The binder covers a patch of loops on PhiA, a cell wall protein from Clonostachys. Several separate stretches of the target chain meet here, offering a valine, a tyrosine and a pair of alanines for nonpolar packing, among polar and charged neighbours. All structures described are predictions, and every effect on binding is a computed judgement of the modelled interface, with nothing measured.

Target sequence: MKFELSISLLTAAASVAAAPTGSSTFKVKAVAAGSAIDSKTFNAAQNNIYLALAGQNAVCQNGSQDDATFYIRDGQLFLYATKAAPQQLYADRSGMGQGKLGYIRPGQNPPKNAELTGWSVDESGNLNLSGAGFIACPGTDAWSVWVNAGVSQPAGNSGCVPVVAEVVDDGHPLSCYYSESS

The starting design is a 69-residue minibinder with three helices: QEEENLPMSEEDWDEFQKFMVDYLKEKGLIDEDVGKDLSVDEVLEQHISKLSFKEIKRLFQQYQKKRAQ

In helix 1 of the binder, Trp13 lies against target Cys60, Gln61, Ser175 and Tyr177. Helix 2 runs along target Lys83 to Ala85, and Phe53 of helix 3 meets target Val59 and Tyr177 to Glu180. Each round makes several swaps in the incumbent, the best binder so far, and is judged against it.

Round 1 tries Trp13→Ser + Leu44→Met + Phe53→Tyr, and predicted affinity falls sharply. The variant has no reliable placement on the target. Serine cannot fill the space of the broad Trp13 ring, while tyrosine adds a hydroxyl to the closely packed ring at position 53. Either could be costly, as could replacing Leu44, which rests on target Ala84.

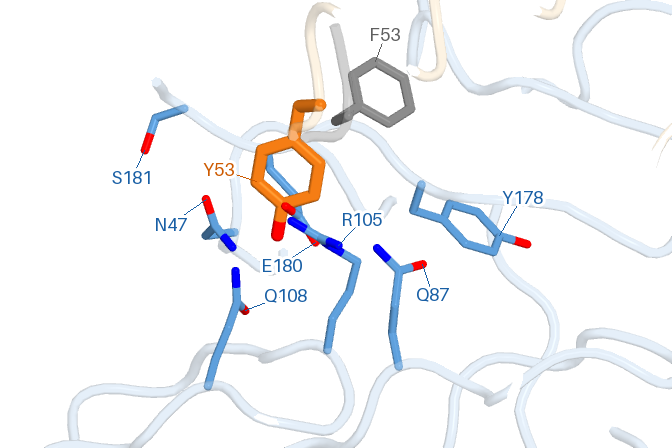
Phe53→Tyr is overlaid on the earlier pose, with the old side chain gray, the new one orange, and target residues including Arg105, Tyr178 and Glu180 blue. The close-ups each come from a single predicted structure, whose polar contacts are dashed; some don't hold up in repeat predictions, and the text doesn't count them.

Round 2, Glu10→His + Trp13→Asn + Asp41→Tyr + Phe53→Ser, is far inferior by the score. In the incumbent, Glu10 hydrogen-bonds to target Gln61 and Asp41 leans on target Lys83, but the variant cannot be positioned with confidence. Trading two large aromatics for small polar groups probably removes too much packing surface.

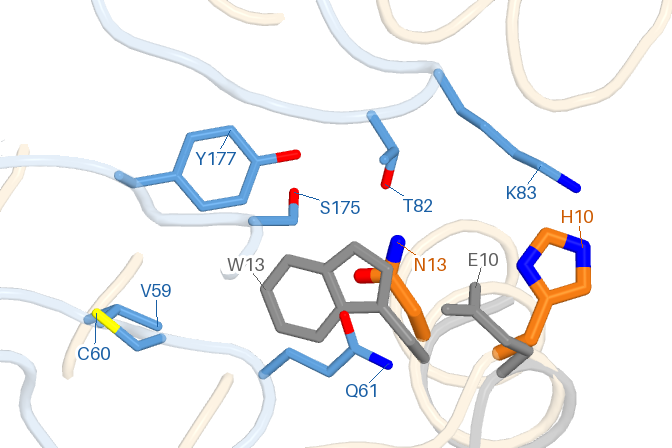
Trp13→Asn and Glu10→His are laid onto the earlier pose beside target Cys60, Gln61 and Tyr177.

In round 3, Gln17→Glu + Lys36→Glu + Phe60→His is expected to help, and the variant becomes the incumbent. Glu17 in helix 1 keeps the hydrogen bond to target Tyr177, and its carboxylate may be a better acceptor for the tyrosine hydroxyl. His60 sits on target Val59 as phenylalanine did, while loop position 36 has no lasting contact. Elsewhere, binder Met8 shifts its backbone hydrogen bond from target Asn62 to Gln61, and binder Ile48 gains packing on target Ala85 but loses its bond to target Arg105. The salt bridge from binder Asp14 to target Lys83 also goes. No swap can be credited alone.

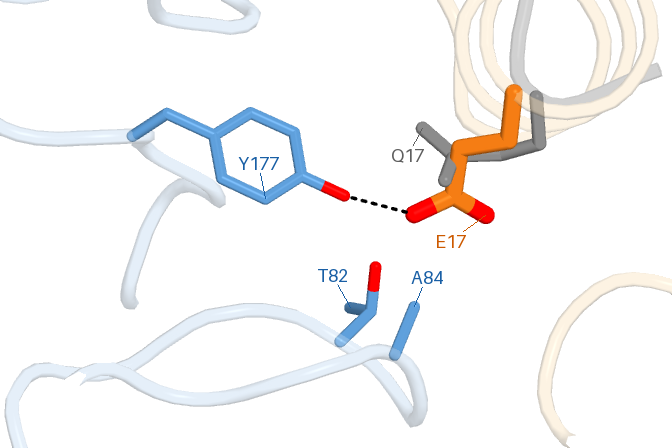
Gln17→Glu appears with target Thr82, Ala84 and Tyr177.

Round 4 brings Glu17→Asp + Asp41→Ser + Leu51→Met, and predicted affinity falls. Asp17, a carbon shorter, only grazes target Tyr177, and Ser41 gives up most of the contact with target Lys83. Met51 keeps the backbone hydrogen bond to target Arg105. Lost reach is the likely cost, and the return of the Asp14 salt bridge does not make up for it.

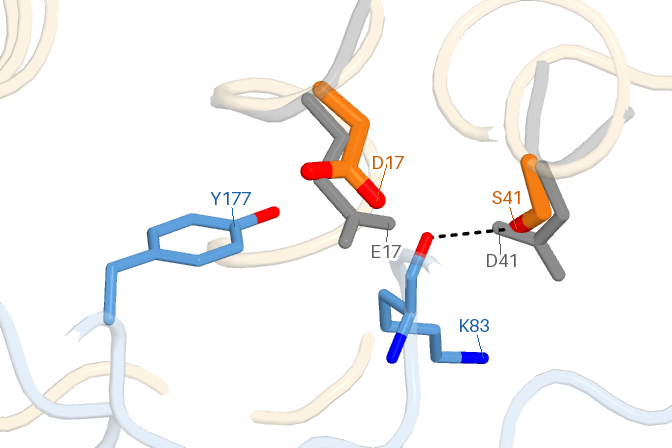
Asp41→Ser and Glu17→Asp are shown with target Lys83 and Tyr177, the old binder laid onto the new pose.

Round 5, Asp41→Glu + Ile48→Leu + Phe53→Tyr + His60→Arg, is expected to hurt badly. No dependable complex emerges. All four sites touch the target in the incumbent, with Ile48 spanning target Ala85 and Tyr177, so even mostly conservative swaps may together spoil the fit of helices 2 and 3.

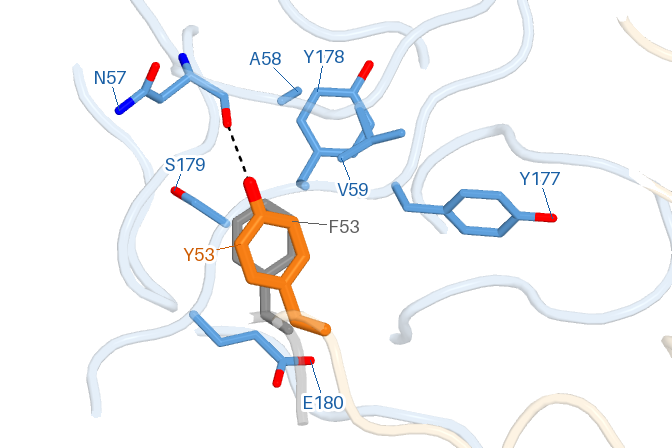
Phe53→Tyr is drawn with target Val59 and Tyr177 to Glu180.

With Glu17→Lys + Val40→Phe + Glu45→Ser in round 6, predicted affinity drops steeply. The variant's position is uncertain, so only the old contacts offer clues. Lysine reverses the charge at position 17 and cannot accept a hydrogen bond from target Tyr177. Val40 has no regular target contact, though a bulky ring there could disturb the binder's fold, and Glu45 only skims target Ala85 and Pro106.

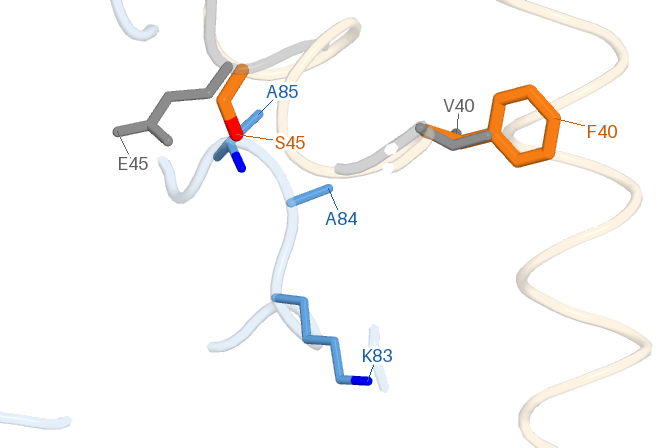
Glu45→Ser and Val40→Phe are overlaid on the earlier pose with target Lys83, Ala84 and Ala85.

Round 7 tests Met8→Tyr + Ser49→Ile + Phe53→Ser, which is much inferior by the score. There is no convincing binding mode. Removing the Phe53 ring is a plausible cause, but Met8 also packs against target Gln61 in the incumbent, and Ser49 lies just within reach of target Arg105 and Pro106.

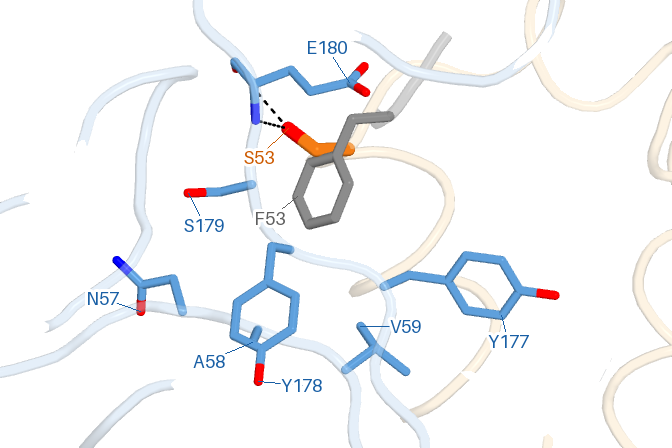
Phe53→Ser is shown with target Asn57 to Val59 and Tyr177 to Glu180.

In round 8, Asn5→Tyr + Met8→Arg + Glu45→Trp + Ile56→Gln is expected to hurt greatly. The prediction again fails to settle on a complex. Asn5 and Met8 hold the binder's opening loop against target Gly63 and Gln61, and Ile56 gives target Tyr177 a nonpolar partner. Bulkier loop residues, a polar group at 56 or a large ring at 45 could each interfere.

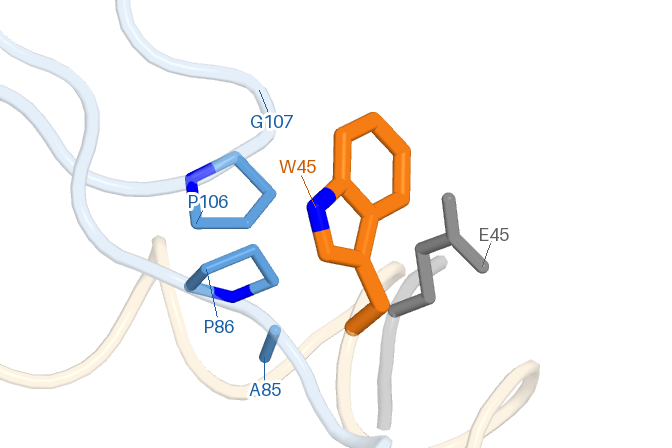
Glu45→Trp is laid onto the earlier pose near target Ala85, Pro86 and Pro106.

Round 9 makes Glu17→Gln + Arg58→Lys + Gln64→Asn, and predicted affinity falls. Gln17 still hydrogen-bonds to target Tyr177 and adds a bond to target Thr82, while positions 58 and 64 stay off the interface. However, binder Asn5 slips off target Gly63 and binder Trp13 off target Val59. The result fits a preference for glutamate at 17, and shows that an added hydrogen bond need not improve a design.

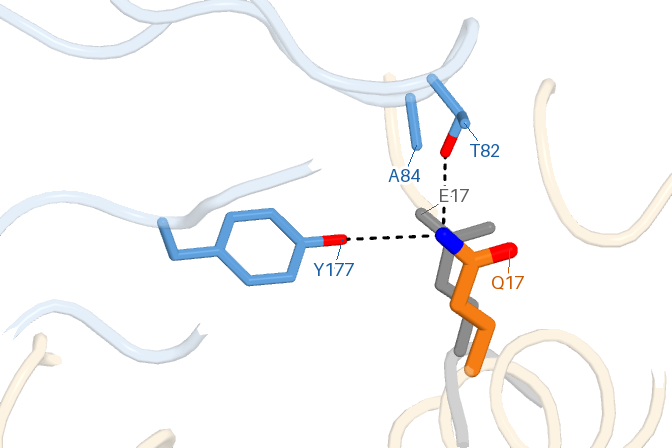
Glu17→Gln appears beside target Thr82, Ala84 and Tyr177.

Round 10, Glu10→Asp + Asp37→Asn + Glu55→Asp, is superior by the score, and all three swaps are carried forward. Glu10 in helix 1 is by now only brushing target Gln61, whereas Asp10 hydrogen-bonds to it. The shorter, less flexible side chain may hold its carboxylate in a better place. Positions 37 and 55 make no persistent target contact, though they could act indirectly.

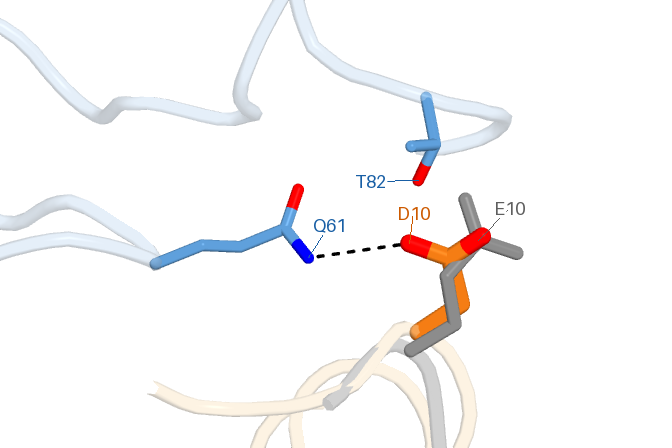
Glu10→Asp is drawn with target Gln61 and Thr82.

Round 11 tries Ser9→Asn + Leu24→Met + Glu45→Gln, and predicted affinity is about level, so the incumbent stays. Position 45 exchanges packing on target Ala85 for a hydrogen bond to the backbone of target Lys83, and binder Leu44 settles onto target Ala84. These changes may offset each other. Position 9 remains in faint contact with target Gln61, and 24 stays outside the interface.

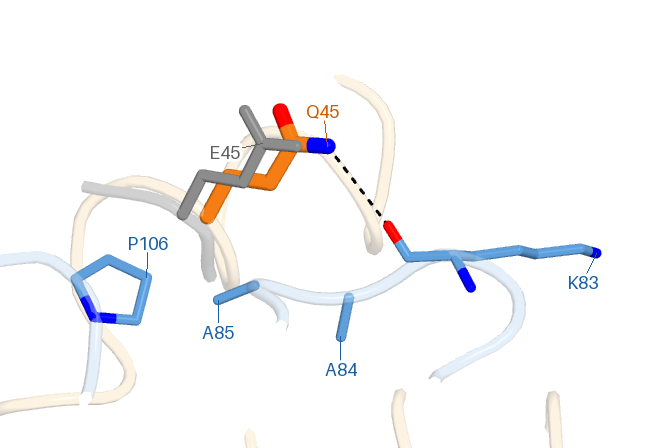
Glu45→Gln is shown with target Lys83 to Ala85 and Pro106.

In round 12, Trp13→Phe + Glu45→Ser + Asp55→Val is expected to hurt severely. Phe13 retains target Cys60 and Gln61 but no longer reaches target Val59, Ser175 or Tyr177, and binder Met8 loses its backbone bonds to target Gln61. The smaller ring seems unable to bridge the two target loops as tryptophan does. Ser45 bonds to the backbone of target Lys83 and Val55 lies off the interface, though either may share in the loss.

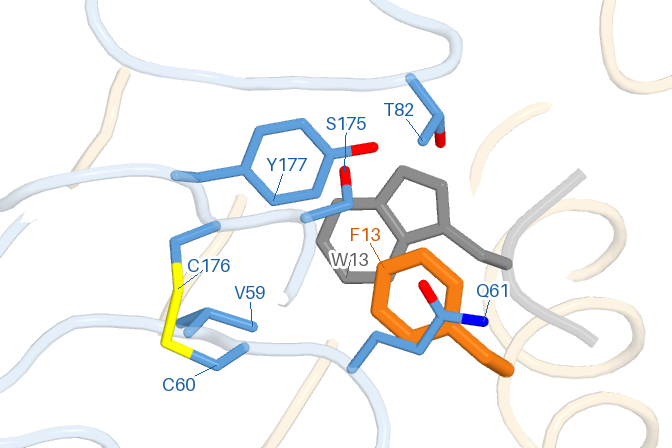
Trp13→Phe appears with target Val59 to Gln61 and Ser175 to Tyr177.

Round 13 brings Glu4→Val + Phe19→Tyr + Glu45→Gln + Gln46→Lys, and predicted affinity rises, giving a new incumbent. Gln45 trades packing on target Ala85 for glancing contact with target Lys83 to Pro86 and Pro106, and binder Leu44 again meets target Ala84. The other three sites have no stable target contact. Since Gln45 also features in the neutral round 11, the contacts do not explain the gain.

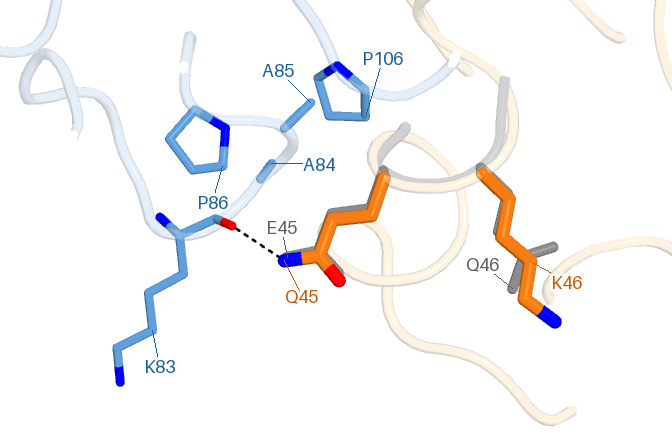
Glu45→Gln and Gln46→Lys are drawn with target Lys83 to Pro86 and Pro106.

Round 14, Glu17→Gln + Gln45→Ser + Ile56→Phe, is far inferior by the score. The binder adopts a different pose. Position 17 leaves target Tyr177 for target Gln61 and Thr82, Ser45 lands by target Ser24, Thr25 and Pro173, and Phe56 lies on target Thr82 and Ala84 to Pro86. Perhaps a phenyl ring does not fit where Ile56 nestles against target Val59 and Tyr177.

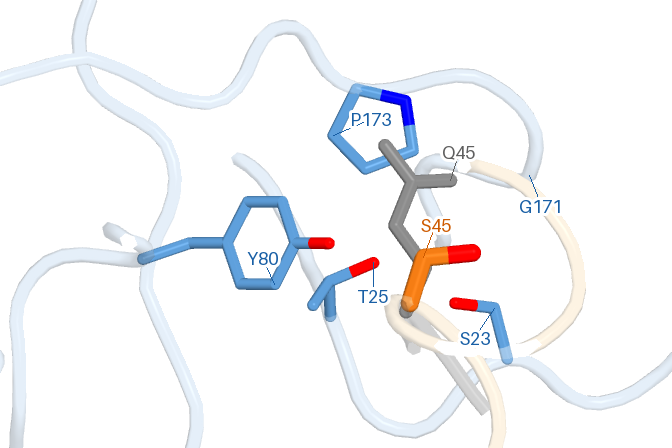
Gln45→Ser is shown near target Thr25 and Pro173, the old binder laid onto the new pose.

With Ser9→Glu + Glu17→Val + Leu51→Ala + Phe53→Tyr in round 15, predicted affinity falls a long way. No trustworthy pose results. Valine cannot reproduce the Glu17 hydrogen bond to target Tyr177, and the hydroxyl of Tyr53 may lack room or a partner. Ser9 is marginal to the interface and Leu51 meets target Arg105 through a backbone bond, making them less obvious suspects.

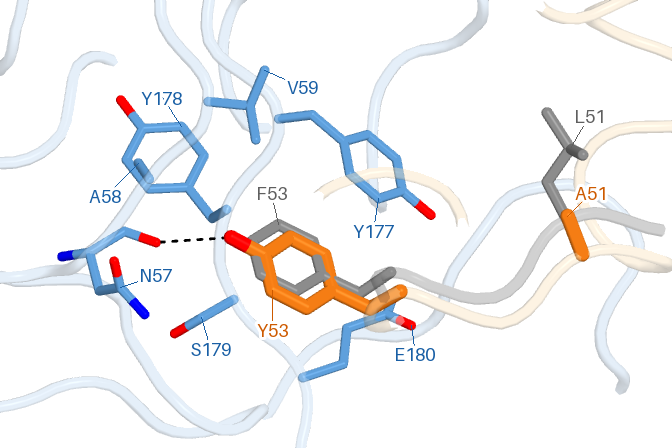
Phe53→Tyr and Leu51→Ala appear with target Val59 and Tyr177 to Glu180.

The best design overall is that of round 13, which also carries the swaps of rounds 3 and 10. Its interface is confidently modelled, and its predicted affinity is far above that of the start.

Final sequence: QEEVNLPMSDEDWDEFEKYMVDYLKEKGLIDEDVGENLSVDEVLQKHISKLSFKDIKRLHQQYQKKRAQ

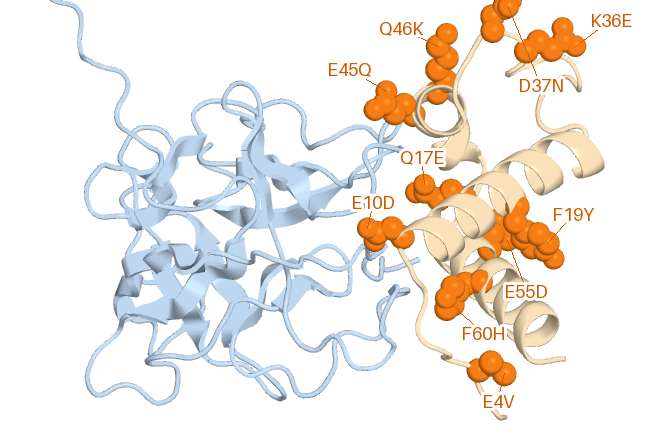
The final complex has the target in pale blue, the binder in pale orange, and side chains that differ from the start as orange spheres.

The predictions favor a binder that surrounds target Val59 and Tyr177 with well-fitted, mostly nonpolar side chains. Tryptophan at binder position 13 and phenylalanine at 53 each bridge two target loops, supported by Met20, Ile48 and Ile56, with histidine tolerated at 60. Around this core, the preferred polar groups are acids of the proper length: glutamate at 17 for target Tyr177 and aspartate at 10 for target Gln61. Backbone hydrogen bonds tie binder Met8 to target Gln61 and binder Ile48 and Leu51 to target Arg105, while binder Asp41 and Leu44 cover target Lys83 and Ala84.

The predictions disfavor smaller residues at binder position 13, tyrosine or serine at 53, glutamine or phenylalanine at 56, serine or tryptophan at 45, and every tested replacement of Glu17. Each of these preferences is inferred from swaps made in groups.